The target, a DUF6197 family protein from Rhodococcus: MSEVSNVLNRAADLLEQDGWGQGKLRNSATGCRCALGAINDATNDCMKGPAAPRAYEVWSAAEDALSAEIGFDNIPHWNDALGRTATEVIAALRNAAKDAE

The starting antibody Fv: VH: QVQLVQSGGEVKKPGASVKVSCKASGYTFTNYLISWVRQAPGQGLEWMGWIDPYYGETNYEQKFQGRVTMTTDTSTGTAYMELRSLTSDDTAVYYCARGLSRNYFPPPGGNMDVWGQGTTVTVSS VL: DIQLTQSPDSLAVSLGERATINCKSSQSYDEDNPWSSTRAWYQQKPGQPPKLLIYWFSLRASGVPDRFSGSGSGTDFTLTISSLQAEDVAVYYCQQTYQDQVTFGGGTKVDIK

Structure prediction before any mutation:
Amino acid sequence: MSEVSNVLNRAADLLEQDGWGQGKLRNSATGCRCALGAINDATNDCMKGPAAPRAYEVWSAAEDALSAEIGFDNIPHWNDALGRTATEVIAALRNAAKDAE
Amino acid sequence: QVQLVQSGGEVKKPGASVKVSCKASGYTFTNYLISWVRQAPGQGLEWMGWIDPYYGETNYEQKFQGRVTMTTDTSTGTAYMELRSLTSDDTAVYYCARGLSRNYFPPPGGNMDVWGQGTTVTVSS
Amino acid sequence: DIQLTQSPDSLAVSLGERATINCKSSQSYDEDNPWSSTRAWYQQKPGQPPKLLIYWFSLRASGVPDRFSGSGSGTDFTLTISSLQAEDVAVYYCQQTYQDQVTFGGGTKVDIK
């Protein structure tokens, strides 16, 4: 399992565990995150210790993998689209993770 | 091709306000934070705050809280910084700067890869 | 609040020699939570805006020559210019981002000896 795949799966886990949201990267009162906020926090969770110097590179690759999956470069705009659902966002993260394996 | 072009220099009296503009081009404006940094004559760099152009969220340095307002106009790709209740201590060059990545969450968005040319604000009686 | 103490205030180095600039932070880099902080270095020449040299602790920005390197751990981090060139005469600033706050060091003026 690649580091990028681990980050994307962890981001999906965070949305399942803590909730998905729109309009903010992370809502500190509720713990809800948008897709990009989830990738940011997942990178922090996965890239601790000896791997920390590569965190930016892994984060960038995770962001690019999600953009490729959704066919759209602006992840916050895609996340905040009218009618977007948590299920859809979580599935996109899981699919991007599978493609990054 | 990525650039930030700022409004021209200004001379203000104490107690006035100044609003500096920063027009972005060559990239997707809402994908990156915009920070504002000032530099008094002969002095170092002083971070003032950032704005997230997509969500409209701001984060101001403590000393400017209550005196500064940062806004954006996403239709024109322009960021604004307004500083109120000016004193002579506010005489400086004011820069806008873009965060390094498409990630407009603070880290690494505090690492500023593209800078405007600077706007000189002079506060004198 | 994070404080950055940059040293020395000025440095004169012969062409082709190594220049080392130090920065000490009141807040340690947290290896277990790297997303909570970053470190960077900037170069500024008279009448110009700052230019990013090093970001995310040690990554060189686009177009920055290999002679520039960043390193450090804990509270201390450094910028090294392995072989000083004439065009490297400038003021250098360290920067740390921690929990949404950005702090700059006081600057180091580098001149040719």
């Amino acid at each position: 399992m690649s580091e990028v795949s681990n980050v994307l799966n962890r981001a999906a886990d965070l949305l399942e565990q803590d909730g998905w949201g729109q309009g903010k990267l992370r809502n500190s009162a509720t713990g809800c995150r948008c897709a990009l906020g989830a990738i940011n926090d997942a990178t922090n969770d996965c890239m601790k210790g000896p791997a920390a110097p590569r965190a930016y590179e892994v984060w960038s690759a995770a962001e690019d993998a999600l953009s490729a999956e959704i066919g759209f470069d602006n992840i916050p705009h895609w996340n905040d689209a009218l009618g977007r659902t948590a299920t859809e966002v979580i599935a996109a993260l899981r699919n991007a993770a599978k493609d990054a394996e | 091709q990525v650039q930030l072009v700022q409004s021209g220099g200004e001379v203000k009296k104490p107690g006035a306000s100044v609003k500096v503009s920063c027009k972005a081009s060559g990239y997707t404006f809402t994908n990156y934070l915009i920070s504002w940094v000032r530099q008094a004559p002969g002095q170092g760099l002083e971070w003032m705050g950032w704005i997230d152009p997509y969500y409209g969220e701001t984060n101001y340095e403590q000393k400017f809280q209550g005196r500064v307002t940062m806004t954006t106009d996403t239709s024109t790709g322009t960021a604004y910084m307004e500083l109120r209740s000016l004193t002579s201590d506010d005489t400086a060059v004011y820069y806008c700067a873009r965060g390094l990545s498409r990630n407009y969450f603070p880290p690494p968005g505090g690492n500023m890869d593209v800078w405007g040319q600077g706007t000189t604000v002079t506060v004198s009686s | 609040d994070i404080q950055l103490t940059q040293s020395p205030d000025s440095l004169a180095v012969s062409l082709g020699e190594r220049a080392t600039i130090n920065c000490k932070s009141s807040q340690s880099y947290d290896e277990d939570n790297p997303w909570s902080s970053t470190r960077a270095w900037y170069q500024q020449k008279p009448g110009q805006p700052p230019k990013l040299l090093i970001y995310w602790f040690s990554l060189r920005a686009s177009g920055v020559p290999d002679r520039f390197s960043g390193s450090g751990s804990g509270t201390d981090f450094t910028l090294t210019i392995s072989s000083l060139q004439a065009e490297d005469v400038a003021v250098y600033y360290c920067q740390q981002t921690y929990q949404d706050q950005v702090t700059f060091g006081g600057g180091t003026k580098v001149d040719i000896k």

Binder residues are marked HC (heavy chain) or LC (light chain) and numbered sequentially along each chain, without an antibody numbering scheme. Unmarked residues belong to the target.

The site is mostly helical. Initially, LC Y55, W56 and L59 gather around target Y56, while LC W35 lies against target N40, N44 and W59. The heavy chain reaches target L25, N74, P76 and H77, and HC R102 forms a salt bridge with target D64. All structures and effects here come from comparing computed models, and none is measured.

## Step 1: CDR-H3 and CDR-L2

With HC R102K, HC F105S and LC L59F, the predicted interaction is essentially undisturbed. HC K102 gives up arginine's salt bridge to D64 and hydrogen bond to the D73 backbone, and HC S105 loses L25. LC F59, however, spreads from Y56 onto P53 and E57, perhaps compensating. The starting Fv remains the working design.

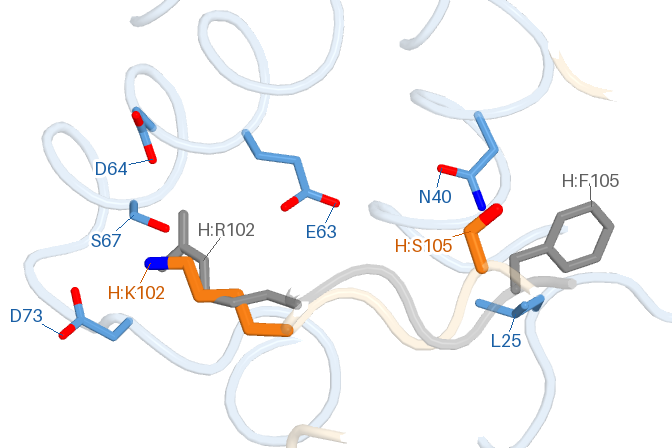
HC R102K and F105S, with old side chains gray and new ones orange, near target L25, N40, D64 and D73 in blue. Throughout, dashed lines are the polar contacts of just the one model drawn; the text goes by what most predictions agree on, which may be fewer bonds.

## Step 2: A CDR-L1 proline

If HC N111Q and LC P34I are made, binding is likely to be far better. LC P34 only grazes N44, whereas isoleucine nestles against T43, N44, M47, K48 and A52 and adds a backbone hydrogen bond to N44. Replacing proline frees a backbone NH, and isoleucine offers more nonpolar surface. HC 111 makes no lasting contact either way, so the LC edit is the likelier contributor, though it is not tested alone. Both are carried forward.

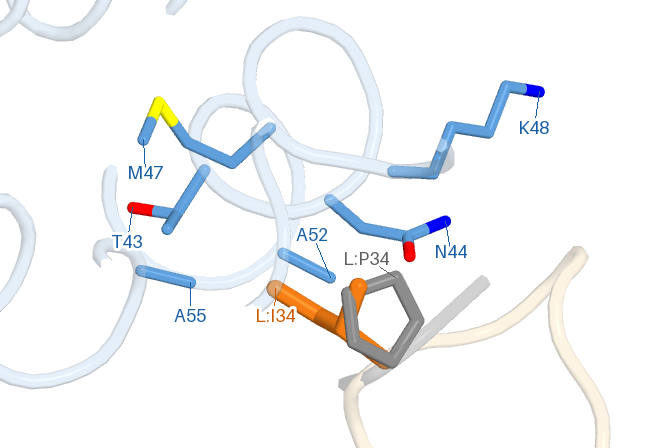
LC P34I beside target T43, N44, M47, K48 and A52.

## Step 3: Polar residues and a tryptophan

Introduced into the working design, HC R102Y, HC N103V and LC W35L produce a large loss in predicted binding. The HC edits remove the D64 salt bridge and hydrogen bonding to E63, plausibly leaving this acidic patch without polar partners. LC L35 keeps T43 but loses W59 and the bond to the N40 backbone. HC S101 and P108 also part from target W59. The edits are dropped.

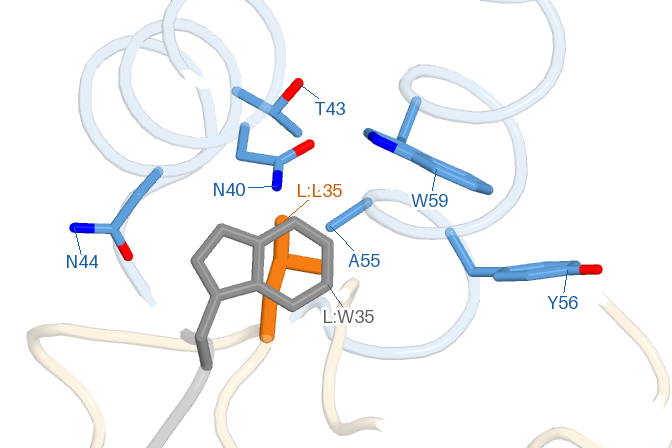
LC W35L near target N40, T43 and W59.

## Step 4: The arginine and CDR-L2

Grafting HC R102I, LC W56F and LC L59V onto the working design greatly loosens its modelled grip. HC I102 abandons E63 and D64. LC F56 still meets target Y56, but the shorter LC V59 falls out of contact. Lysine at HC 102 belongs to a neutral set, and tyrosine and isoleucine to damaging ones, which hints that positive charge matters there. Nothing is kept.

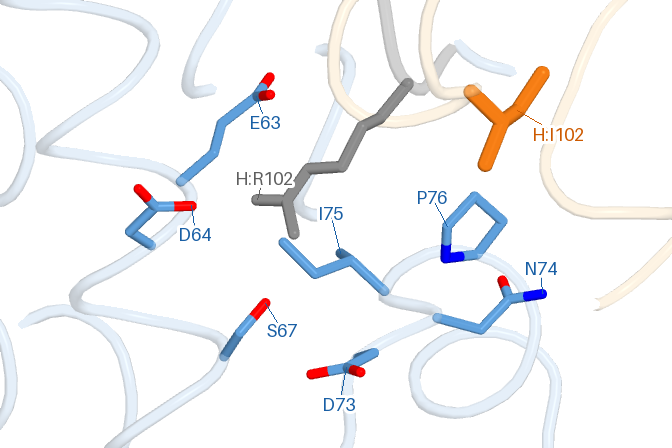
HC R102I near target E63, D64 and P76.

## Step 5: Aliphatic edits in CDR-H3

Due to HC L100V and N103L, the predicted interaction is undermined. HC V100 only brushes Y56, and HC L103 trades a hydrogen bond to E63 for nonpolar contact with L36, apparently an insufficient return. HC Y55 also loses a bond to D80, and HC P108 leaves W59. The working design stands.

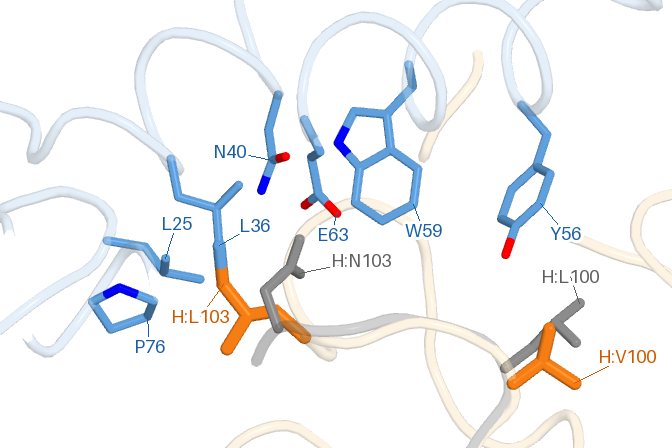
HC N103L and L100V near target L36, Y56 and E63.

## Step 6: CDR-H1 and CDR-L2

If HC N31L and LC W56R are made, binding is likely to be far poorer. Beforehand, HC N31 hydrogen-bonds to N74 and LC W56 rests against target Y56. The edited Fv cannot be placed reliably on the target, so there are no new contacts to explain the loss. Both edits are discarded.

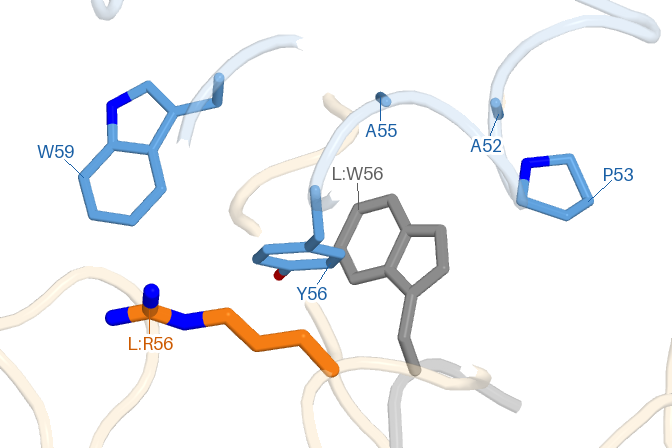
LC W56R near target A52, P53 and Y56.

## Step 7: Modest edits across both chains

Introduced into the working design, HC Y104F, LC D32S and LC L59I produce a gain in predicted binding. HC F104 settles against P76, which the tyrosine no longer holds at this stage. LC S32 gains a backbone hydrogen bond to N44, while LC I59 keeps Y56 but loses E57. The new contacts may outweigh that loss, although no edit is isolated. All three are carried forward.

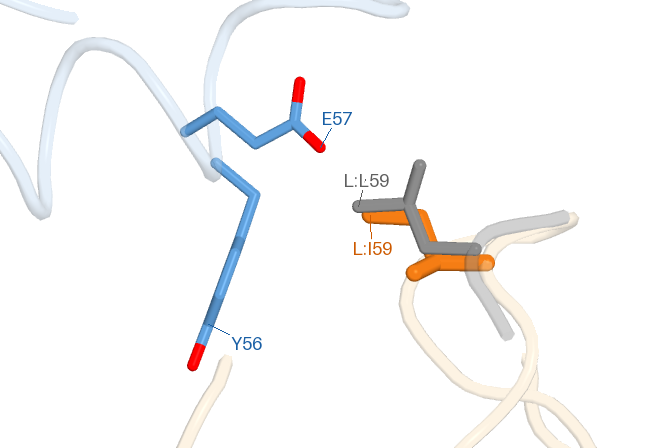
LC L59I beside target Y56 and E57.

## Step 8: CDR-H2 leucines and a hydroxyl

Grafting HC Y55L, E57L and F105Y onto the working design sharply loosens its computed grip. HC L55 loses the tyrosine's current contacts with G23 and K24, and HC F104 leaves P76. HC 57 stays disengaged, while HC Y105 keeps N40 and W59 and adds L25. The cost may therefore lie in removing the HC 55 ring. The set is dropped.

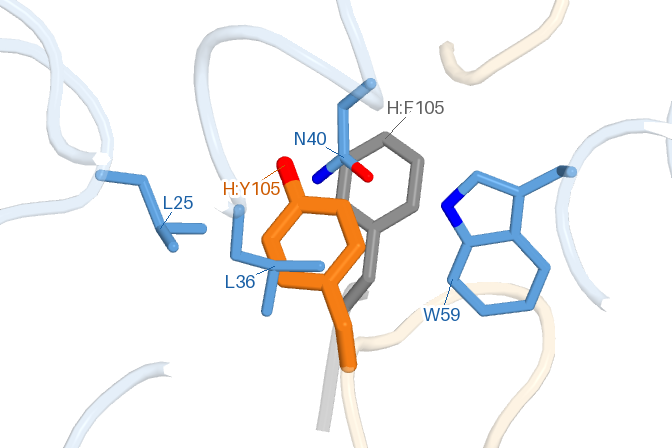
HC F105Y among target L25, L36, N40 and W59.

## Step 9: Shorter LC side chains

Due to LC E31D and W56V, the modelled interaction is severely undermined. LC 31 remains peripheral. LC V56 touches target A52 and Y56, and LC F57 gains A52, but LC I59 loses Y56 and HC P108 loses W59. The broad tryptophan ring may help seat the surrounding loops. Neither edit is retained.

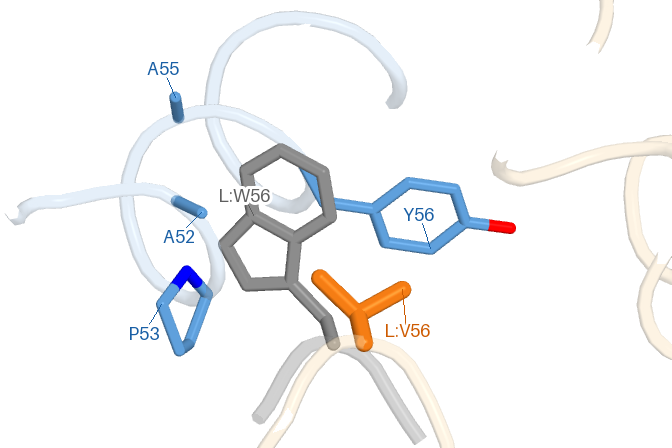
LC W56V near target A52 and Y56.

## Step 10: Charge and size

If HC Y55R, HC S101Y and LC I59V are made, binding is expected to be far poorer. HC R55 only skims G23 and P76, and HC F104 loses P76. HC Y101 gains Y56, but HC P108 loses it and LC V59 shifts from it to P53. The added ring may displace existing partners. The working design is unchanged.

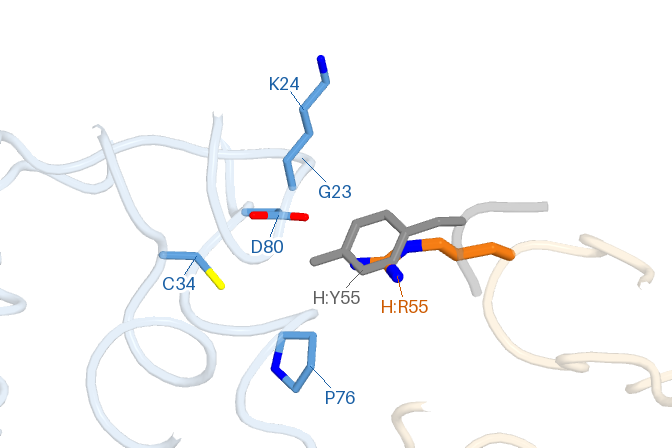
HC Y55R near target G23, K24 and P76.

## Step 11: Tyrosines in and out

Introduced into the working design, HC N31Y, HC S101Y and the framework edit LC Y55I produce a large predicted loss. HC Y31 touches N74 without asparagine's hydrogen bond. HC Y101 retains W59 and LC I55 retains Y56, but HC N103 loses L36 and HC F105 loses N40. Bulk at HC 101 may again disturb the loop. The edits are set aside.

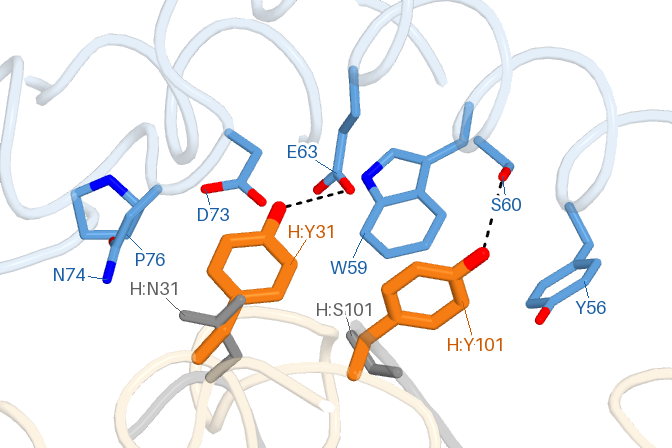
HC N31Y and S101Y near target Y56, W59 and N74.

## Step 12: Tyrosines in CDR-H3 and CDR-L1

Grafting HC N103Y, HC F105Y and LC W35Y onto the working design greatly loosens its predicted grip. HC Y103 touches E63 but no longer hydrogen-bonds to it, HC Y105 leaves N40 and W59, and LC Y35 loses W59 and the N40 backbone bond. HC N31 also loses its bond to N74, and HC F104 leaves P76. Since HC Y105 keeps its contacts in step 8, the combination probably rearranges the loop. None is kept.

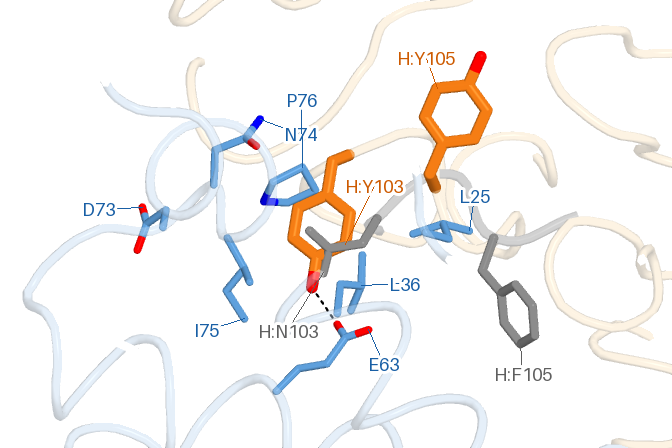
HC N103Y and F105Y near target L36, E63 and P76.

## Step 13: Branched side chains

Due to HC N103V and F105I, the computed interaction is strongly undermined. HC V103 cannot supply asparagine's hydrogen bond to E63, HC I105 loses N40 and W59, and HC P108 leaves Y56 and W59. Branching close to the backbone may suit this loop poorly. Both edits are dropped.

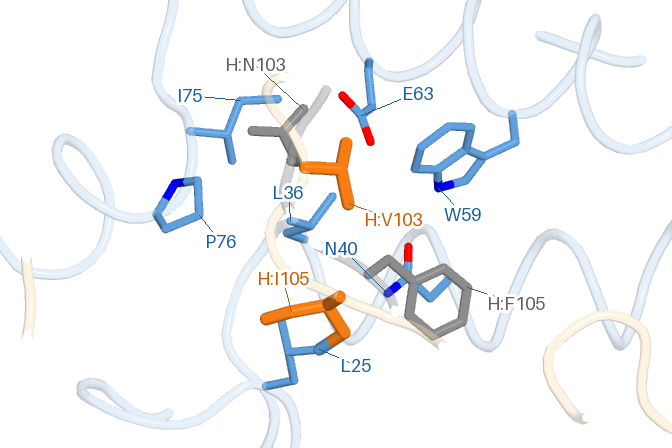
HC N103V and F105I near target L36, N40, W59 and E63.

## Step 14: Glycines and prolines

If HC G99P, P108L and G109S are made, binding is likely to be better. HC L108 lies against Y56 and W59, as the proline does, while HC 99 and 109 have no stable target partner before or after. Elsewhere, HC S101 gains a hydrogen bond to Y56 and LC I59 reaches E57, although HC F104 leaves P76. Glycine and proline strongly influence backbone shape, so the benefit may come from reshaping CDR-H3. All three are carried forward.

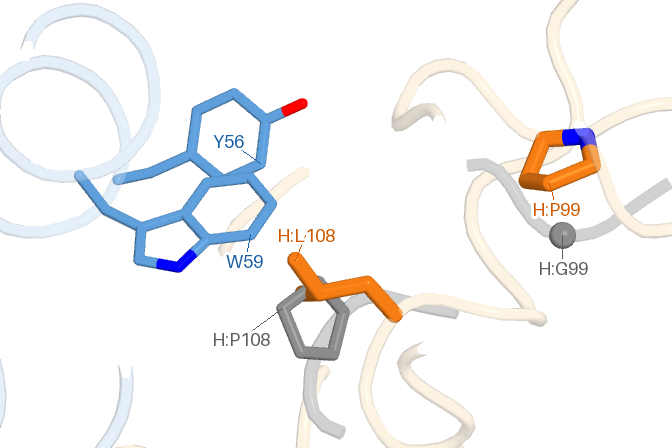
HC P108L and G99P with target Y56 and W59.

## Step 15: A lysine and nonpolar exchanges

Introduced into the working design, HC L100F, S101K and F105L produce a large loss in predicted binding. HC F100 engages Y56 more fully, HC L105 keeps N40 and W59, and HC K101 exchanges the Y56 hydrogen bond for a salt bridge to E63. LC I34 loses K48 and LC I59 loses E57. These contacts do not readily explain so large a drop, though every set that enlarges HC 101 fares badly. The edits are discarded.

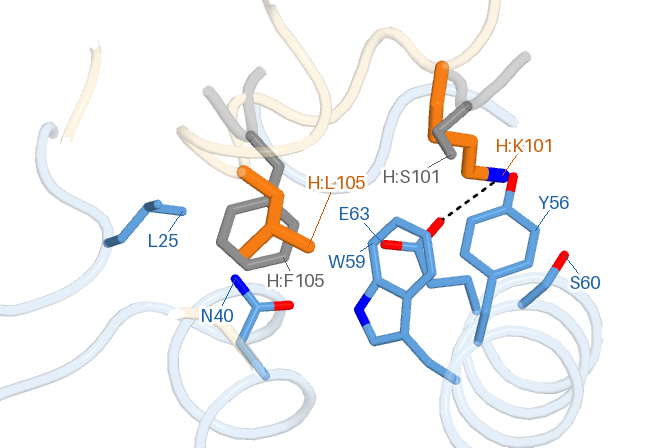
HC S101K and F105L near target N40, Y56, W59 and E63.

## What the predictions favor

The best design carries HC G99P, Y104F, P108L, G109S and N111Q with LC D32S, P34I and L59I, and is predicted to bind far better than the start.

Its sequence: VH: QVQLVQSGGEVKKPGASVKVSCKASGYTFTNYLISWVRQAPGQGLEWMGWIDPYYGETNYEQKFQGRVTMTTDTSTGTAYMELRSLTSDDTAVYYCARPLSRNFFPPLSGQMDVWGQGTTVTVSS VL: DIQLTQSPDSLAVSLGERATINCKSSQSYDESNIWSSTRAWYQQKPGQPPKLLIYWFSIRASGVPDRFSGSGSGTDFTLTISSLQAEDVAVYYCQQTYQDQVTFGGGTKVDIK

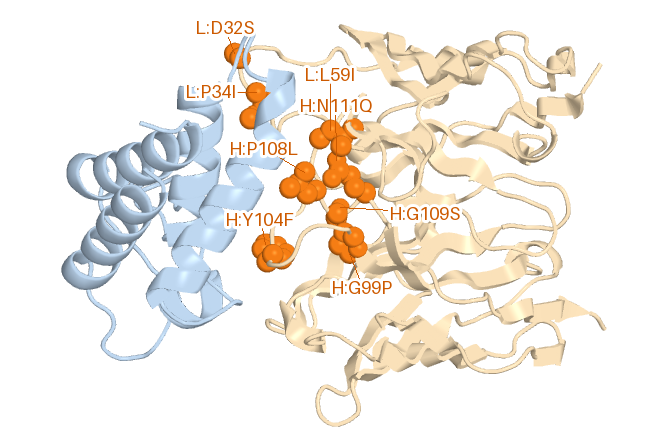
The final complex, with the target pale blue, the binder pale orange and side chains that differ from the start as orange spheres.

The predictions favor aromatic and aliphatic cover for target Y56 and W59, supplied by HC F105 and L108 and by LC W35, Y55, W56 and I59. Around target N44, they favor backbone hydrogen bonds from LC S32 and I34, with the isoleucine adding nonpolar contact. The acidic E63 and D64 patch appears to want positive charge and hydrogen-bond donors, provided by HC R102 and N103. Farther along, HC N31 bonds to N74, HC Y54 rests against H77, and HC Y55 bonds to D80.

Because the edits come in groups, lessons about single positions remain inferences. With that caution, the models favor keeping HC 101 small, and they disfavor shrinking the LC tryptophans, removing the HC Y55 ring, or putting aliphatic or aromatic side chains at HC 31, 102 and 103.